# Fitting a helical minibinder to a ThiS family protein

How can a pair of helices cover a hydrophobic patch of β-sheet while satisfying the polar groups at its rim? The target, a ThiS family protein from Eubacteriales, offers aromatic and aliphatic side chains on its strands, bordered by loops bearing asparagine, arginine and backbone amides. All structures and binding outcomes here are computed rather than measured.

Target sequence: MIKVTVKTILGMDKYLGNKLSQEIELKENSTVKELISIMANIYGESIISLLLTEDNTPKRGIAMFLNGRNIFARDGLKTILKDRDEFLIFPPVGGG

Starting binder, 84 residues: SEEEARKLREKVKKIAKVLKKEFKKELEEYGKEESRLNVEFAEMILKMLEEDDLSYEELKQLEDVLEMIGEANFKNFYELVKNQ

Predicted complex (target, then binder):
């Protein structure tokens, strides 16, 4: 099992259990897509449609970083997670 | 306080401007897709800072995240921000 920290800001926490930061346990070699699926099982399947298009690309205004690096210029949702990784979700515009 | 929020907004704008500048240099030099996406991200942040009424807490959240992104992408990020 690995532990990944999921962080968000600017009101996105309302959809993630009112937590700006939380640890999620995953099997070794889990992908970002599997992490999102686990969060959707915990907080509701609407998480998937909030973050992703039907083609598994980020919705407009959504950005995702792994350890400060944008995942959608690399492996995107297929990115393999490692123990103690930090996964950051930026919500669509409009913090207020 | 209002003065603390104003000072923090200016600091966060400075950090975002440095990020945009450095990602633009990277894009111009190497042409990488990641650099292009990160320029667009920095531009979105700057637009939000100009158009939205962000609270002190929201500005602190942005500050922390932008510093993390900068440090992950640029070895001398702290010095780049300091010299602006």
């Amino acid at each position: 099992m690995i532990k990944v920290t999921v962080k968000t800001i600017l009101g996105m926490d309302k959809y993630l259990g009112n937590k700006l930061s939380q640890e999620i346990e995953l099997k070794e070699n889990s992908t970002v897509k599997e992490l999102i699926s686990i969060m959707a099982n915990i907080y509701g399947e609407s998480i998937i449609s909030l973050l992703l298009t039907e083609d598994n690309t980020p919705k407009r205004g959504i950005a995702m970083f792994l350890n400060g690096r944008n995942i959608f210029a690399r492996d995107g949702l297929k990115t393999i997670l490692k123990d103690r990784d930090e996964f950051l979700i930026f919500p669509p515009v409009g913090g207020g | 306080s209002e003065e603390e929020a104003r000072k923090l907004r200016e600091k966060v704008k400075k950090i975002a401007k440095v990020l945009k500048k450095e990602f633009k240099k990277e894009l111009e030099e190497y042409g990488k897709e990641e650099s292009r996406l990160n320029v667009e991200f920095a531009e979105m942040i700057l637009k939000m800072l100009e158009e939205d009424d962000l609270s002190y807490e929201e500005l602190k959240q942005l500050e922390d995240v932008l510093e993390m992104i900068g440090e992950a992408n640029f070895k001398n990020f702290y010095e780049l921000v300091k010299n602006q």

Every substitution is in the binder, and each trial starts from the running best and is compared with it.

## Trial 1: Phe41Trp

Binder Phe41, in helix 2, rests on target strand residues Ala63, Phe65 and Phe90. How would Phe41Trp change engagement with the target?

Result: Predicted engagement strengthens, and Trp41 joins the running best. It keeps both phenylalanine contacts, while binder Glu34 gains a hydrogen bond to the backbone of target Asn70. The broader indole probably covers the aromatic patch better.

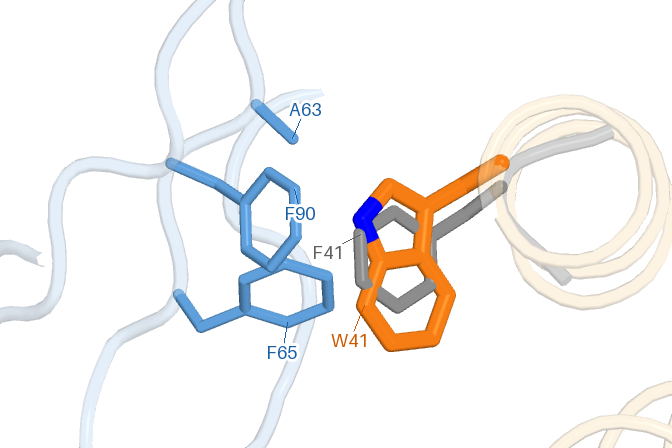
Phe41Trp beside target Ala63, Phe65 and Phe90, with the old side chain gray, the new one orange and target residues blue. Dashes in these pictures mark polar contacts in a single prediction; the description keeps to bonds found in a majority of the models.

## Trial 2: Ile45Val + Ile69Val

Binder Ile45 (helix 2) touches target Phe90, and binder Ile69 (helix 3) touches target Phe65. Assume both become valine. Is binding predicted to drop?

Result: No, it is predicted to stay about level, and neither is kept. Both valines reach the same rings, suggesting that the missing methyl groups contribute little.

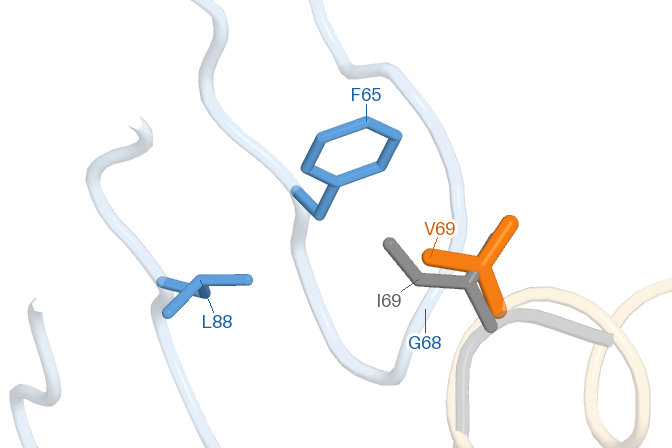
Ile69Val beside target Phe65, Gly68 and Leu88.

## Trial 3: Trp41Met + Met44Ile

Binder Trp41 covers target Phe65 and Phe90, while binder Met44, a turn along, meets target Val93. Would you expect Trp41Met + Met44Ile to destabilise the complex?

Result: Yes, the modelled complex is greatly destabilised, although both new residues retain those partners. Flexible methionine may be a poor replacement for a flat ring, but the branched isoleucine could share the blame.

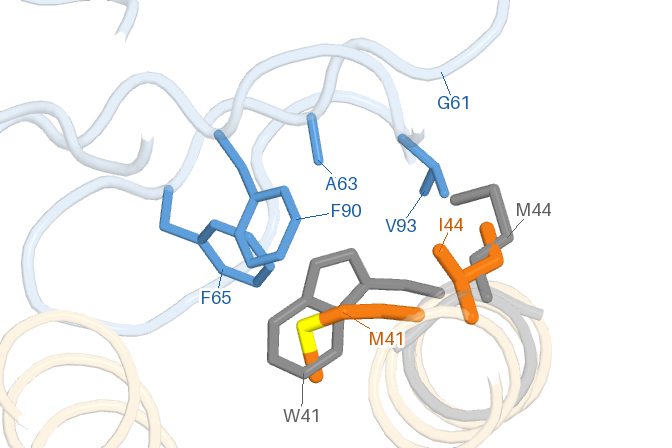
Trp41Met + Met44Ile beside target Phe65, Phe90 and Val93.

## Trial 4: Val65Leu

Binder Val65, in helix 3, nestles among target Ile9, Leu88 and Phe90. Is Val65Leu bad news for binding?

Result: Yes, predicted binding weakens. Leucine keeps these partners, but binder Leu62 leaves target Phe90, and binder Ile69 gains target Leu88 and Phe90. The extra bulk probably disturbs the surrounding packing.

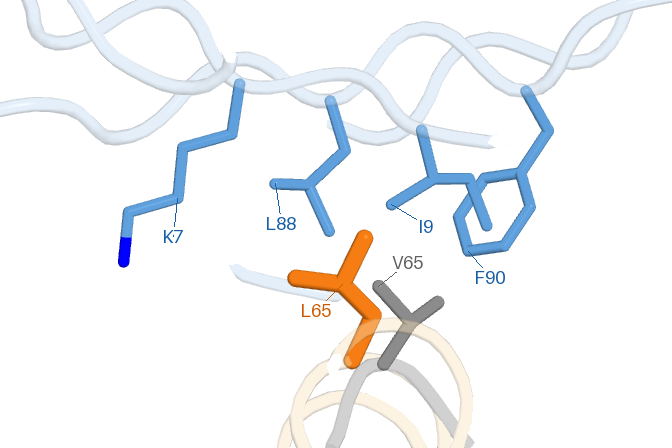
Val65Leu beside target Ile9, Leu88 and Phe90.

## Trial 5: Leu37Ala + Asp52Lys

Binder Leu37, in helix 2, lies against target Phe72 and Ala73, and binder loop residue Asp52 grazes the target's terminal glycines. How would Leu37Ala + Asp52Lys change engagement?

Result: Predicted engagement is essentially unchanged, so the running best stands. Alanine only brushes target Asn70, and lysine finds no lasting partner. Neither original side chain appears essential.

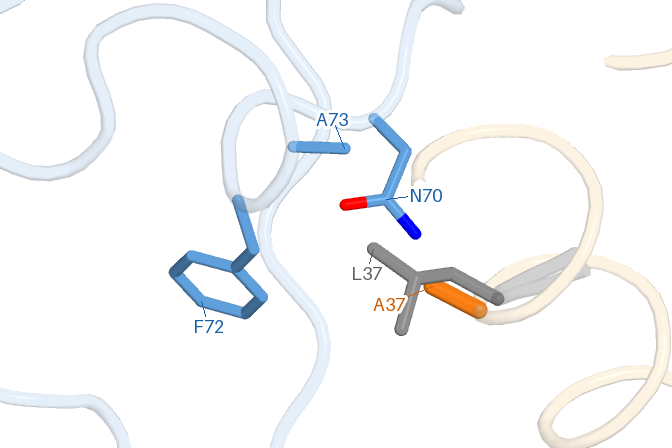
Leu37Ala beside target Asn70, Phe72 and Ala73.

## Trial 6: Glu34Asp

Binder Glu34, in helix 2, touches target Ala73 and hydrogen-bonds to the backbone of target Asn70. With Glu34Asp, is binding predicted to drop?

Result: No, it is predicted to hold roughly steady, and glutamate stays. The shorter aspartate keeps the alanine contact but loses the hydrogen bond, which may be worth little where water competes for it.

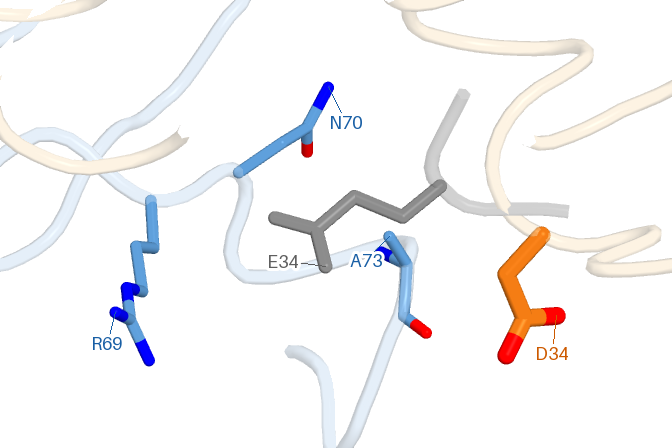
Glu34Asp beside target Arg69, Asn70 and Ala73.

## Trial 7: Val65Ser

Binder Val65 faces the nonpolar target residues Ile9, Leu88 and Phe90. Would you expect Val65Ser to destabilise the complex?

Result: No, computed stability stays about the same, and valine remains. Serine touches only target Phe90, which binder Ile69 now reaches too, perhaps compensating. Given trial 4, this position seems to tolerate shrinking better than growing.

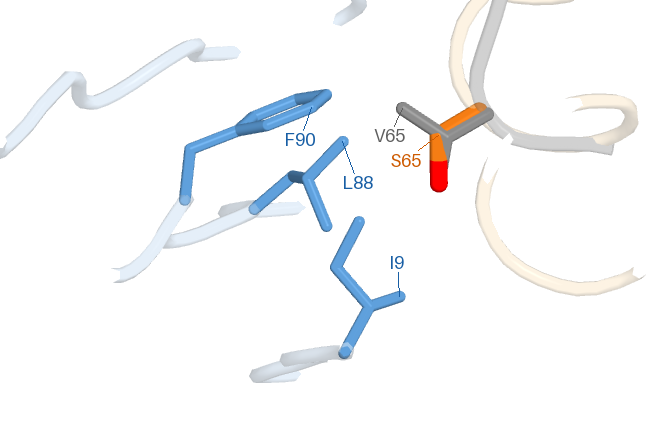
Val65Ser beside target Ile9, Leu88 and Phe90.

## Trial 8: Glu33Gln + Gln61Phe

Binder Glu33 (helix 2) skims target Ala73. Binder Gln61 (helix 3) contacts target Ile9 and Leu20 and hydrogen-bonds to the backbone of target Leu10. Is Glu33Gln + Gln61Phe bad news for binding?

Result: Yes, predicted binding is far weaker. Binder Gln33 has no stable contact, while the new ring lies against target Lys7, Thr8, Ile9 and Leu88. Phenylalanine's inability to hydrogen-bond to the loop is a likely cause, though neither substitution is tested alone.

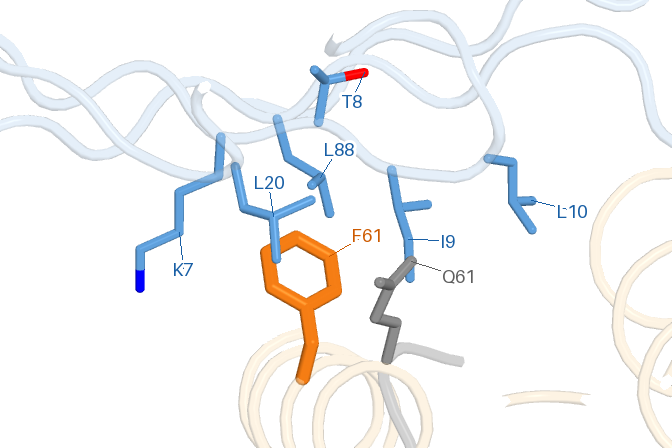
Gln61Phe beside target Lys7, Thr8, Ile9, Leu10, Leu20 and Leu88.

## Trial 9: Leu37Lys + Ala72Ser

Binder Leu37 meets target Phe72 and Ala73, and binder Ala72, in helix 3, sits against target Gly68. How would Leu37Lys + Ala72Ser change engagement?

Result: Modelled engagement hardly changes, and neither is kept. Lysine makes only glancing contact. Serine hydrogen-bonds to the backbone of target Asn67 and, through its own backbone, to target Arg69, while binder Asn73 loses its bond to that arginine. Gains and losses may cancel.

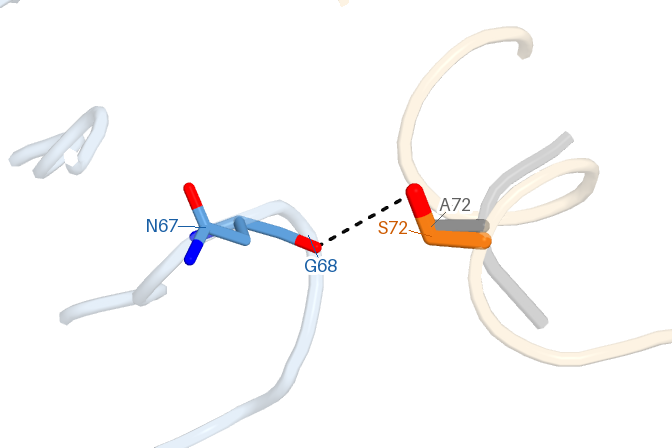
Ala72Ser beside target Asn67 and Gly68.

## Trial 10: Leu37Phe + Leu62Ala

Binder Leu37 contacts target Phe72 and Ala73, while binder Leu62, in helix 3, leans on target Phe90. Assume Leu37Phe + Leu62Ala is introduced. Is binding predicted to drop?

Result: Yes, it is predicted to drop. Phenylalanine retains only target Phe72, and alanine falls out of steady contact. Either a gap at binder position 62 or awkward bulk at 37 could be responsible.

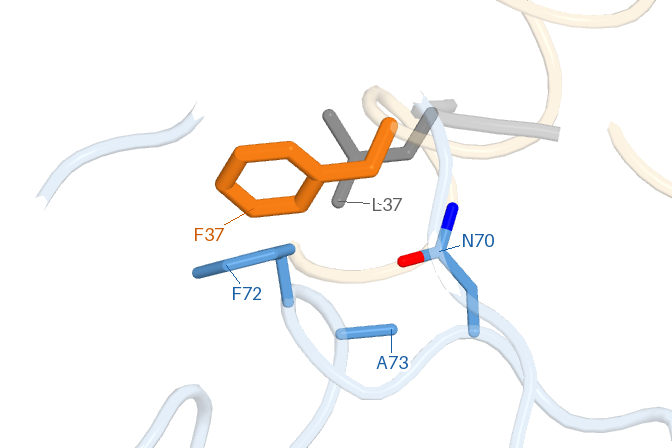
Leu37Phe beside target Asn70, Phe72 and Ala73.

## Trial 11: Leu37Pro + Ile45Val

In helix 2, binder Leu37 touches target Phe72 and Ala73, and binder Ile45 touches target Phe90. Would you expect Leu37Pro + Ile45Val to destabilise the complex?

Result: No, the complex is predicted to be stabilised, and both enter the running best. Proline merely brushes target Asn70 and Phe72, and valine keeps its partner. Binder Trp41 gains target Ala63 and binder Met68 gains target Gly68, but both also do so in trials 9 and 10, so contacts do not explain the improvement. Proline might reshape the helix, though its effect is not isolated.

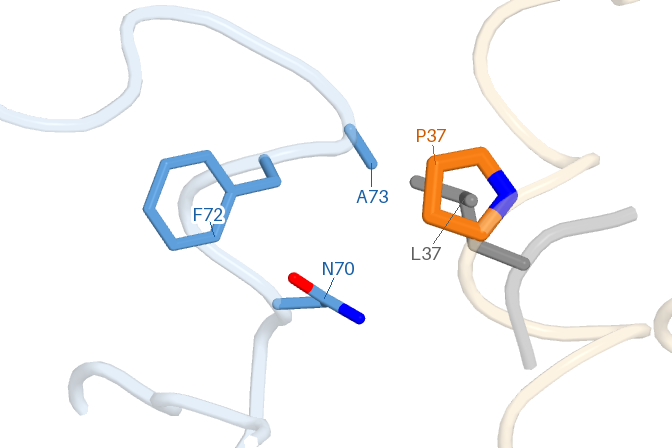
Leu37Pro beside target Asn70, Phe72 and Ala73.

## Trial 12: Gln61Glu + Ile69Val

Binder Gln61 touches target Ile9 and bonds to the backbone of target Leu10, while binder Ile69 now spans target Phe65 and Gly68. Is Gln61Glu + Ile69Val bad news for binding?

Result: The prediction is neither good nor bad, and the running best stands. Valine keeps only target Phe65. Glutamate preserves both of glutamine's interactions, suggesting that shape and hydrogen bonding matter more here than charge.

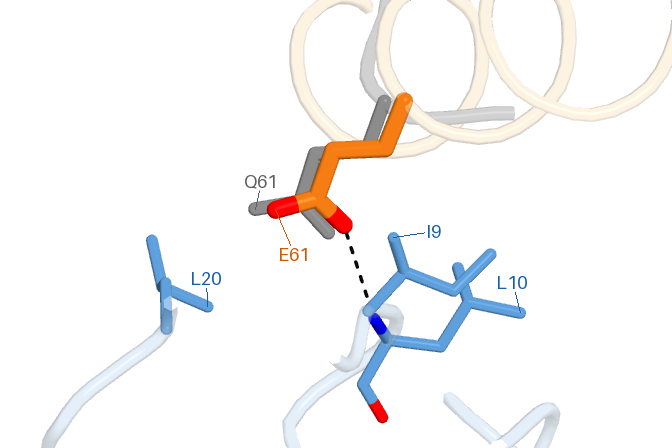
Gln61Glu beside target Ile9, Leu10 and Leu20.

## Trial 13: Ala72Trp

Binder Ala72 abuts target Gly68, and its backbone hydrogen-bonds to target Arg69. How would Ala72Trp change engagement?

Result: Predicted engagement weakens sharply. Tryptophan contacts target Asn67 and Gly68, but the backbone bond disappears and binder Met68 leaves that glycine. The indole probably prevents the helix from approaching the loop closely.

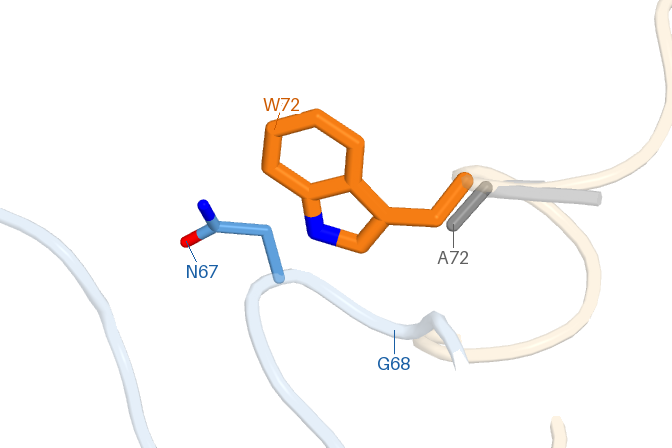
Ala72Trp beside target Asn67 and Gly68.

## Trial 14: Ile69Val

Binder Ile69 touches target Phe65 and Gly68. With Ile69Val alone, is binding predicted to drop?

Result: No, it is predicted to stay about level, and isoleucine remains. Valine loses the glycine but holds the ring, apparently enough here, while binder Met68 picks up target Leu88.

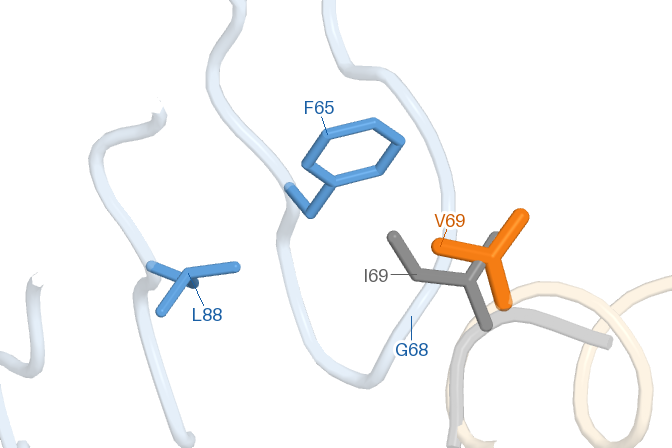
Ile69Val beside target Phe65, Gly68 and Leu88.

## Trial 15: Lys47Glu

Binder Lys47, in helix 2, has no persistent target partner. Would you expect Lys47Glu to destabilise the complex?

Result: No, computed stability is much the same, and lysine stays. Glutamate also remains clear of the target, which probably explains why reversing the charge matters little.

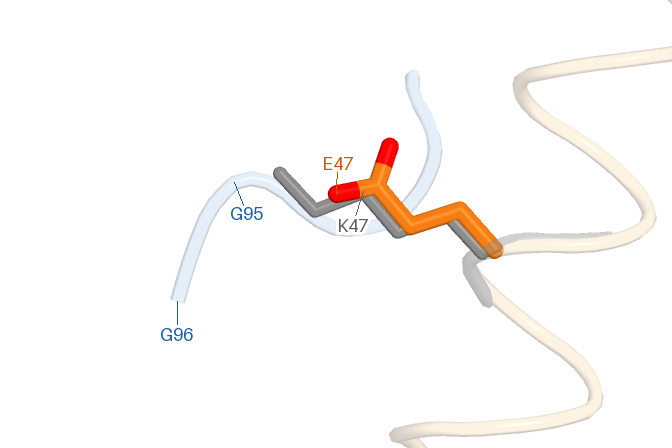
Lys47Glu shown with target Gly95 and Gly96.

## Trial 16: Gln61Glu + Leu62Ile

Binder Gln61 engages target Ile9 and the backbone of target Leu10, and binder Leu62 rests on target Phe90. Is Gln61Glu + Leu62Ile bad news for binding?

Result: No, predicted binding is about equal, and neither is kept. Glutamate again preserves the loop interactions, while isoleucine switches to target Leu10, plausibly trading one hydrophobic contact for a comparable one.

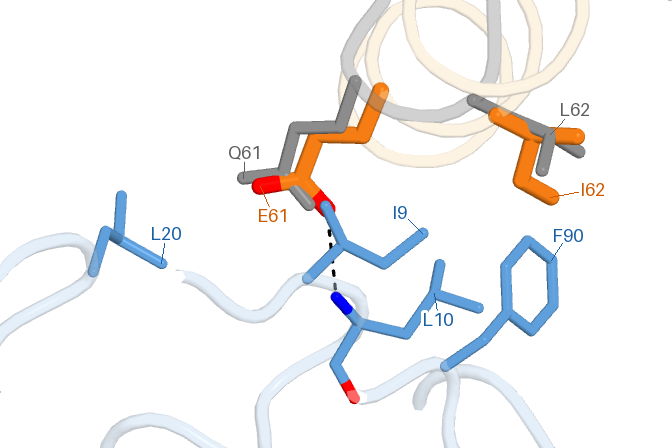
Gln61Glu + Leu62Ile beside target Ile9, Leu10, Leu20 and Phe90.

## Trial 17: Glu51Asp + Leu62Phe

Binder Glu51, in helix 2, makes no lasting target contact, whereas binder Leu62 touches target Phe90. How would Glu51Asp + Leu62Phe change engagement?

Result: Predicted engagement weakens. Aspartate stays out of contact, and phenylalanine reaches target Leu10 as well as Phe90. The ring may crowd the interface, although aspartate's lower helix propensity could also contribute.

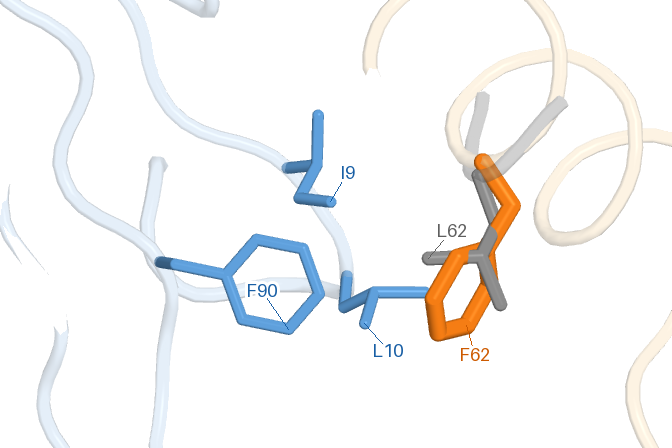
Leu62Phe beside target Ile9, Leu10 and Phe90.

## What this target wants from a binder

The overall best design comes from trial 11 and carries Leu37Pro + Phe41Trp + Ile45Val. It is predicted to bind far better than the start, with a confidently modelled interface.

Final sequence: SEEEARKLREKVKKIAKVLKKEFKKELEEYGKEESRPNVEWAEMVLKMLEEDDLSYEELKQLEDVLEMIGEANFKNFYELVKNQ

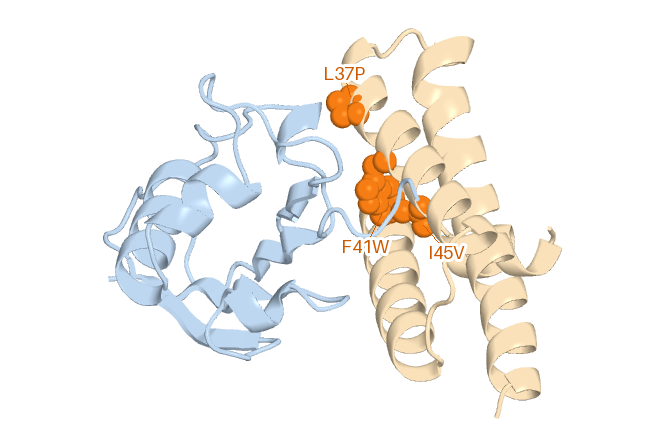
The final complex, with the target pale blue, the binder pale orange and side chains that differ from the start as orange spheres.

The predictions favor a broad aromatic, tryptophan, at binder position 41 over target Ala63, Phe65 and Phe90. Around it they favor moderate aliphatic side chains in the binder: valine or isoleucine at 45 and 69, leucine or isoleucine at 62, and something small, such as valine, at 65.

At the rim, they favor glutamine or glutamate at binder position 61 to hydrogen-bond to the backbone of target Leu10, and a small residue at binder position 72 against target Gly68. Binder Asn38 and Asn73 supply further hydrogen bonds but are never varied. Binder position 37 needs little direct contact, and proline there is favored together with Val45.

The predictions argue against extra bulk at binder positions 65 and 72. Less certainly, because the evidence comes from paired substitutions, they also argue against losing the ring at 41, placing phenylalanine at 61 or 62, and trimming 62 to alanine.